# Shaping a nanobody interface against a DUF4440 protein

The site considered here, on a DUF4440 domain-containing protein from Gammaproteobacteria, mixes nonpolar side chains with carboxylates and arginines. A binder must cover the nonpolar surface while compensating the charged groups for any water it displaces. No binding has been measured, and all structures and outcomes here are computed predictions.

Target sequence: MEIEADLIEKERALLSFEVRRSPAKLRSLLSSDFLEIGTSGDFFGLDSVLDCLPQESAWSAISQDFEHRRLSSDLIQLFYRVAISRQNGLGTSYSRRTSIWRKEGSDWKMVYNQGTAISPFEVQS

Starting nanobody (VHH): QLQLVESGGGLVQAGGSMRLSCAASRNIIDYTVGWHRQAPGKQRELVAKIYGGDTDYADSVKGRFTISRDNTKNTVYLQMNSLKVEDTAVYYCAAVFGDDVNIYWGQGTQVTVSS

The two are predicted to dock like this:
């Protein structure tokens, strides 16, 4: 449970503007092997994240309903729902996401994330 | 901030062709870029999108419209052939990275198809 709680904290950090605008912080949390499938079906890796994400405008995210399962001694999968709000209140997107974290030496890094668009849900404050 | 500027719109007769351009203020190779349109009294709708080498089209334009890009010019194109009066709309370029909800929009360019 300790490592799973730590990984949930890291997952929330990756959703924060502070982390997402910093290439150094992104590298500390994402594996060189990182891959993501977005809710629109786009498929990209760490280089694309580092080139694009730090230049994005701020937004806010509320993540909740975390679940986890251990796939091996070195692999943990997370599941959660997230609501992301655009600047200027133009709308909120809702998705269910999964991520895979891998132990890499003494640290853990995300190797995979995938989002699926879902119907709106009640966000916790 | 990414800025997008559309050009190439105007008046065209039904059955004609037109090419729209969307010029980006920086490299957009890793973005999903799309053309949307909004006809009078209608909601904005996706017409075509491109990500990497992958393209997708609304059923109403499939076979008539082609989206493409030139990464050396940071520009995405919409080639519109066999135009119909119902294609009359303001056409907008949009770009988004990954799951980001920050959609960057251009100002739009008017396309008017006359019978």

Numbering is sequential along each chain and follows no antibody scheme. Initially, the binder's CDR1 loop meets the target helix around Cys52, CDR2 meets the strand at Phe43, and CDR3 reaches from that helix to the target's Arg86 and Arg97. Every substitution is made in the best binder so far, called the incumbent.

## Contacts along the helix, strand and adjoining loops

Serine in place of Asp30, with leucine in place of Tyr104, is predicted to be damaging. Asp30 originally hydrogen-bonds to the target's Ser48, and Tyr104 to its Glu56 and Ser57 backbone. The variant cannot be placed reliably, and neither substitution can be blamed alone.

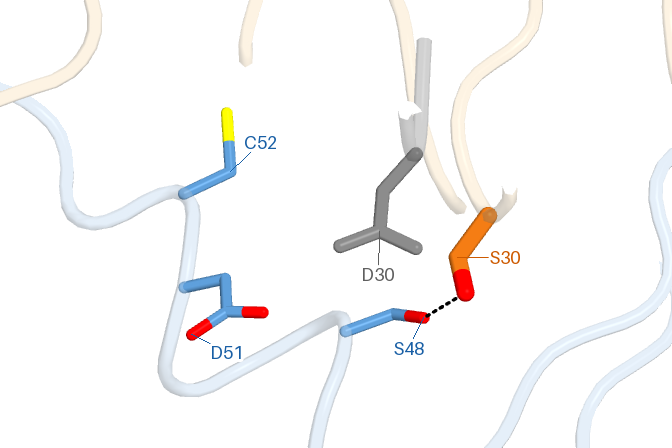
Serine (orange) in place of Asp30 (gray), with target Ser48, Asp51 and Cys52 (blue). Here and below, any dashes link polar atoms that lie close in one sampled model; the text counts only contacts that most of the models share.

Tyrosine in place of Asn102 and lysine in place of Tyr104 are predicted to be tolerated, but are not carried forward. The binder shifts: position 102 leaves the target's Ser57 for its Arg20, Val49, Cys52 and Pro54, while Lys104 finds no stable partner. Binder Arg26 also loses target Gln55, and the gains and losses appear to cancel.

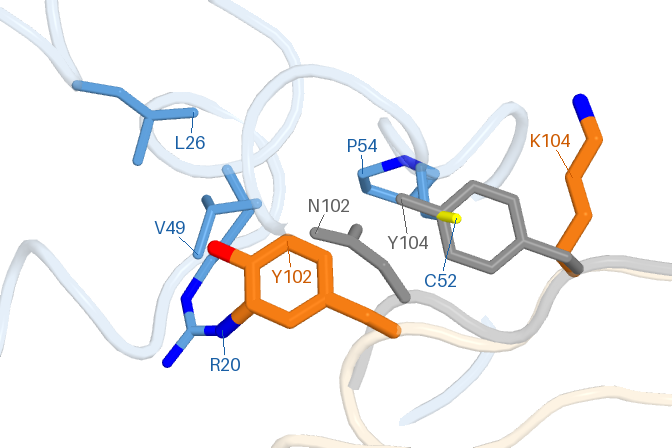
Tyrosine and lysine in place of Asn102 and Tyr104 near target Arg20 and Cys52, with the old binder overlaid on the new pose.

With histidine in place of Lys49, the design underperforms in silico. The lysine only grazes the target's Ser40 and the variant's position is uncertain, so the contacts do not explain this result.

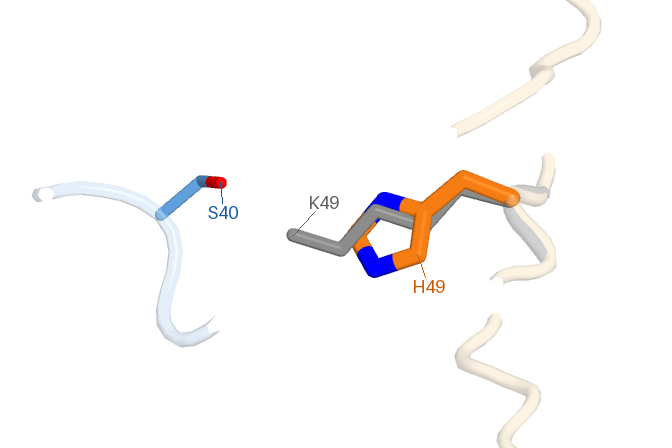
Histidine in place of Lys49, overlaid on the earlier pose beside target Ser40.

Isoleucine in place of Tyr31 is expected to hurt. The tyrosine rests against the target's Cys52 and hydrogen-bonds to its Glu56. No dependable complex emerges for isoleucine, whose branched chain may be a poor replacement for a flat ring.

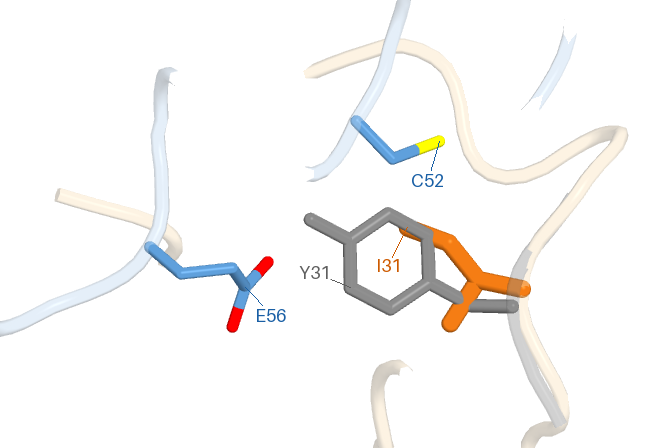
Isoleucine in place of Tyr31, overlaid on the earlier pose near target Cys52 and Glu56.

A design with phenylalanine in place of Tyr51 is predicted to bind worse. The tyrosine lies against the target's Asp42 and Phe43 and hydrogen-bonds to the latter's backbone. Although the new geometry is unresolved, only the hydroxyl has been removed, which suggests that its bond matters.

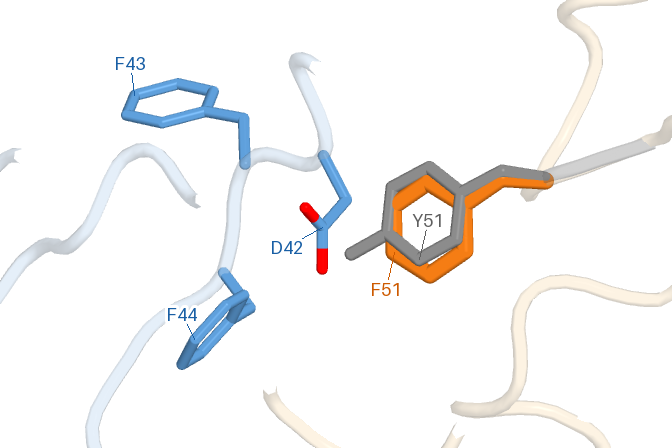
Phenylalanine in place of Tyr51, overlaid on the earlier pose near target Asp42 and Phe43.

Threonine in place of Tyr31, combined with proline in place of Asn102, underperforms in silico and yields no trustworthy placement. The pair removes both the ring against target Cys52 and the amide that bonds to the target's Ser57 backbone. Proline may also constrain CDR3, but these effects cannot be separated.

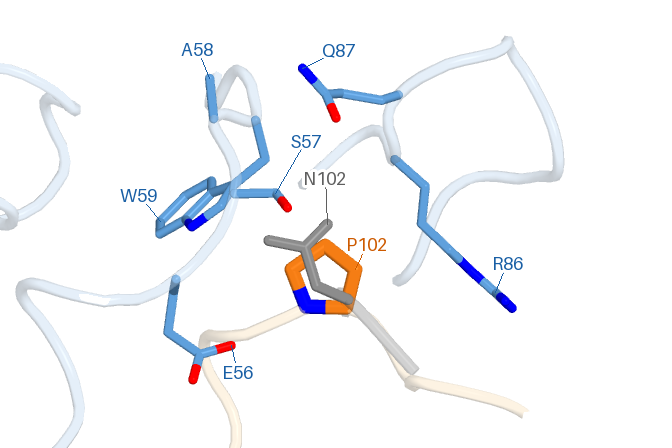
Proline in place of Asn102, overlaid on the earlier pose near target Ser57 and Trp59.

Methionine in place of Tyr31 is predicted to be damaging, and the binding geometry is again unsettled. A flexible nonpolar chain thus falls short as the branched one does, so hydrophobicity alone seems insufficient beside the target's Cys52. The starting design remains the incumbent.

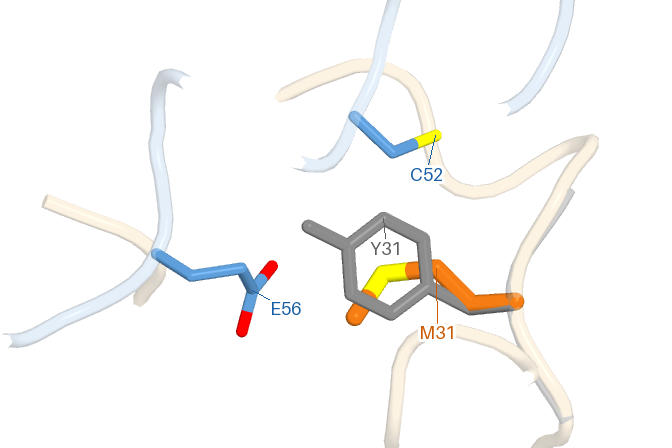
Methionine in place of Tyr31, overlaid on the earlier pose near target Cys52 and Glu56.

## CDR3 and the target's arginines

Glycine in place of Val101 and glutamine in place of Asn102 are together predicted to be highly advantageous. Glycine gives up valine's packing against the target's Trp59, Ile84 and Arg86, but keeps the backbone hydrogen bond to that arginine. Glutamine preserves the bond to the target's Ser57 backbone and adds bonds to that serine's side chain and, through its own backbone, to target Glu56.

Elsewhere, binder Arg26 gains a salt bridge with target Asp51, while binder Tyr31 and Tyr104 lose their bonds to target Glu56. A more flexible loop and a longer amide may settle better together, though neither is tested alone. This design becomes the incumbent.

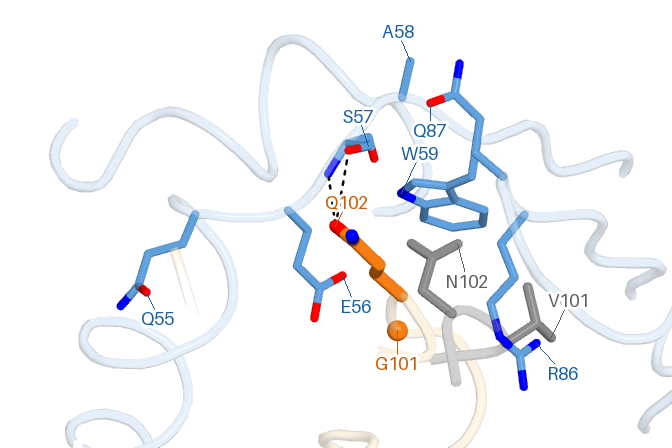
Glycine and glutamine in place of Val101 and Asn102, with target Glu56, Ser57, Trp59 and Arg86.

With lysine in place of Arg26 and leucine in place of Asp99, the nanobody is predicted to bind far worse. Arg26 pairs with target Asp51 in the incumbent, while Asp99 pairs with target Arg97 and hydrogen-bonds to target Thr39. The variant has no credible pose. Lysine at least keeps its predecessor's charge, making leucine the likelier cause, but the pair cannot establish this.

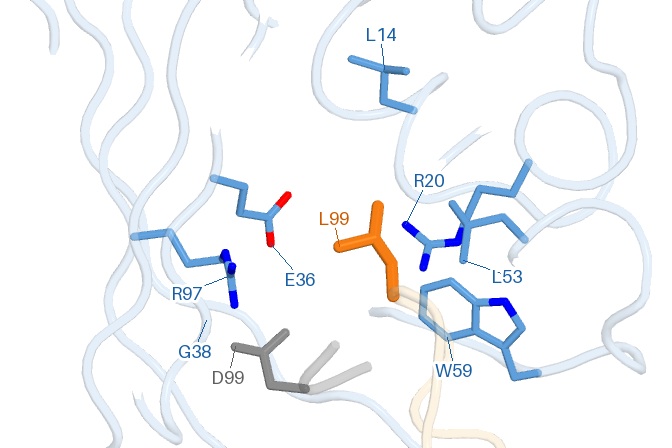
Leucine in place of Asp99, overlaid on the earlier pose near target Glu36, Gly38 and Arg97.

Arginine in place of Asp100, with asparagine in place of Gln102, roughly matches the incumbent in silico and is not retained. Whereas the aspartate lies against target Trp59 and Ile84, arginine reaches target Glu36 to form a salt bridge. Repulsion from the target's nearby Arg20 and Arg97 may offset that gain. Asparagine keeps glutamine's hydrogen bonds, suggesting that the longer amide is dispensable.

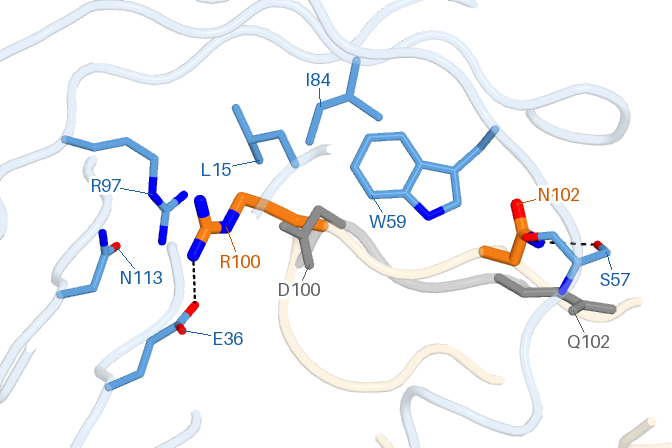
Arginine and asparagine in place of Asp100 and Gln102, with target Glu36, Ser57 and Arg97.

Serine in place of Asp100 outperforms the incumbent in silico. Packing against the target's Trp59 and Ile84 gives way to hydrogen bonds from the binder backbone to target Arg20 and Trp59, and from the hydroxyl to Arg20. Binder Lys49 also gains a bond to target Ser40. A small neutral group is probably easier to bury here than a carboxylate. Ser100 joins Gly101 and Gln102 in the new incumbent.

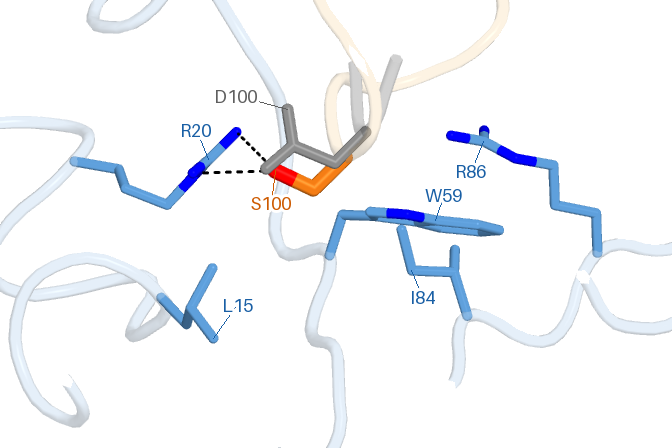
Serine in place of Asp100, with target Arg20, Trp59 and Ile84.

Threonine in place of Val96 and proline in place of Ile103 are expected to hurt. Threonine loses valine's marginal contact with target Arg86, whereas proline keeps isoleucine's packing there and adds target Leu90. However, binder Arg26, Ser100 and Gln102 each lose hydrogen bonding, perhaps because the altered loop seats the binder differently.

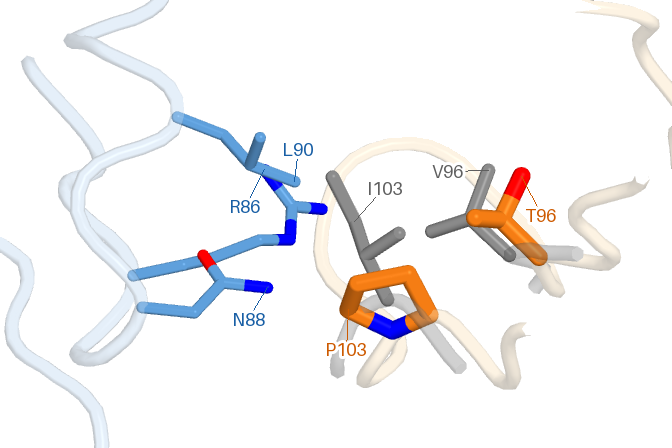
Threonine and proline in place of Val96 and Ile103, with target Arg86 and Leu90.

Asparagine in place of Phe97, together with glycine in place of Ser100, is predicted to be severely damaging. Phe97 covers a largely nonpolar target patch of Phe44, Ser48, Val49, Cys52 and Leu53, which a small amide would probably suit poorly. Glycine also removes the hydroxyl that engages target Arg20. No reliable complex results, and both losses may contribute.

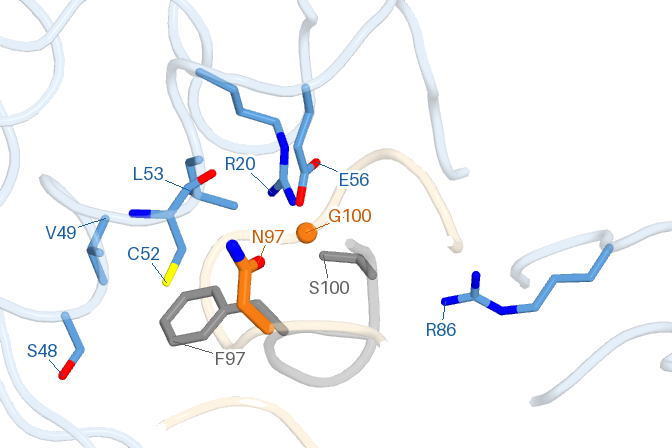
Asparagine and glycine in place of Phe97 and Ser100, overlaid on the earlier pose near target Arg20, Val49 and Leu53.

The design carrying asparagine in place of Asp99 and tyrosine in place of Gly101 underperforms by a wide margin in silico. Asparagine cannot reproduce the salt bridge to target Arg97, and tyrosine may crowd the loop where its backbone bonds to target Arg86. Without a well-defined pose, both explanations remain inferences.

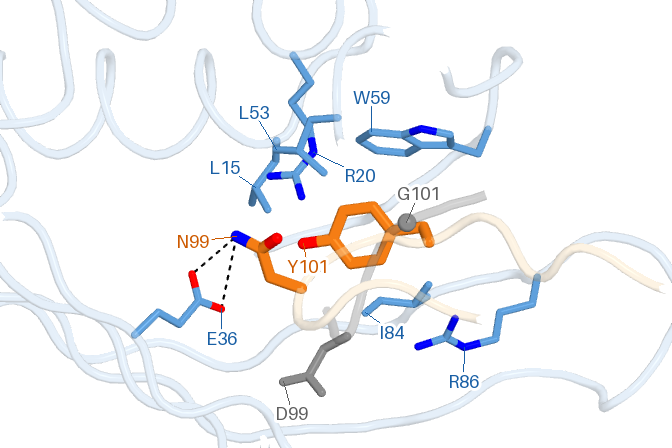
Asparagine and tyrosine in place of Asp99 and Gly101, with target Glu36, Trp59 and Arg86.

## CDR2 and CDR1 around the target strand

Histidine in place of Tyr51 is expected to hurt. The smaller ring still rests on the target's Asp42, but the hydrogen bond to its Phe43 backbone disappears. Histidine's nitrogens presumably cannot reach as far as the tyrosine hydroxyl.

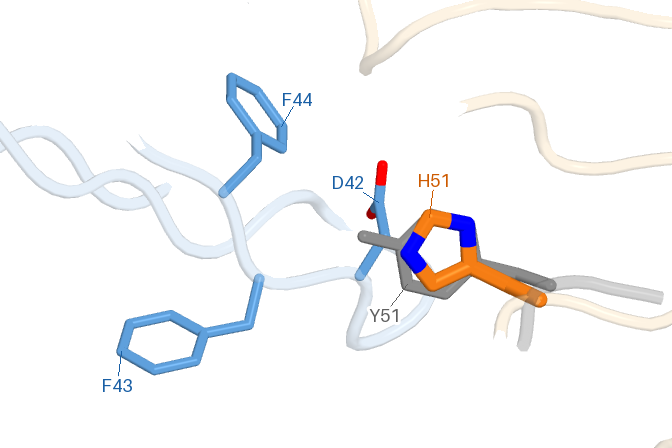
Histidine in place of Tyr51, with target Asp42, Phe43 and Phe44.

Phenylalanine in place of Tyr51, now alongside the revised CDR3, is predicted to be damaging. It likewise keeps the contact with target Asp42 and loses the bond to target Phe43. The substitutions at this position consistently point to a need for the hydroxyl.

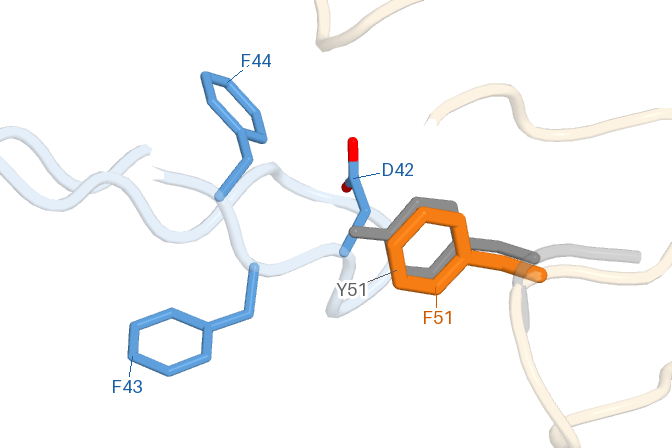
Phenylalanine in place of Tyr51, with target Asp42, Phe43 and Phe44.

With methionine in place of Tyr31 and tyrosine in place of Thr32, the design is predicted to bind far worse. The ring against target Cys52 is gone, and a bulky residue replaces one that only brushes target Asp42. The pose is indeterminate. The added bulk may compound the penalty seen for methionine alone, although that comparison involves an earlier incumbent.

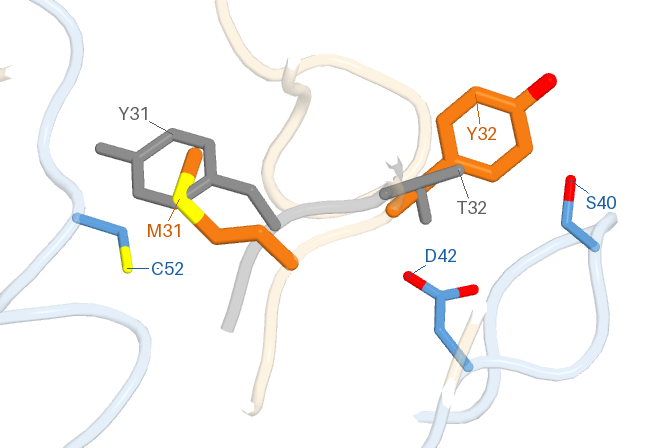
Methionine and tyrosine in place of Tyr31 and Thr32, with target Ser40, Asp42 and Cys52.

## The interface as a whole

The best design carries serine in place of Asp100, glycine in place of Val101 and glutamine in place of Asn102. It is predicted to bind far better than the starting nanobody, with moderate confidence in the modelled interface.

Its sequence: QLQLVESGGGLVQAGGSMRLSCAASRNIIDYTVGWHRQAPGKQRELVAKIYGGDTDYADSVKGRFTISRDNTKNTVYLQMNSLKVEDTAVYYCAAVFGDSGQIYWGQGTQVTVSS

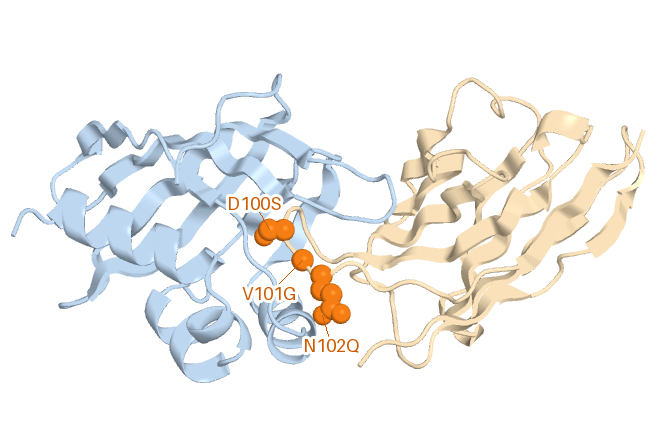
The final complex, with the target pale blue, the binder pale orange and the substituted side chains as orange spheres.

The predictions favor a binder with an aromatic ring at position 31 against the target's Cys52, and a tyrosine at 51 whose hydroxyl reaches the target's Phe43 backbone. They also favor keeping binder Phe97 on the nonpolar patch, and binder Asp99 and Arg26 opposite target Arg97 and Asp51, respectively, although this evidence comes from paired substitutions. Lysine is preferred to histidine at binder position 49.

Within CDR3, the favored pattern is a small neutral hydrogen-bonding residue at 100, glycine at 101 and an amide at 102. The predictions argue against aliphatic replacements at 31 and removal of the hydroxyl at 51. More tentatively, they also argue against a small polar group at 97, loss of charge at 99, bulk at 101 and proline at 102 or 103.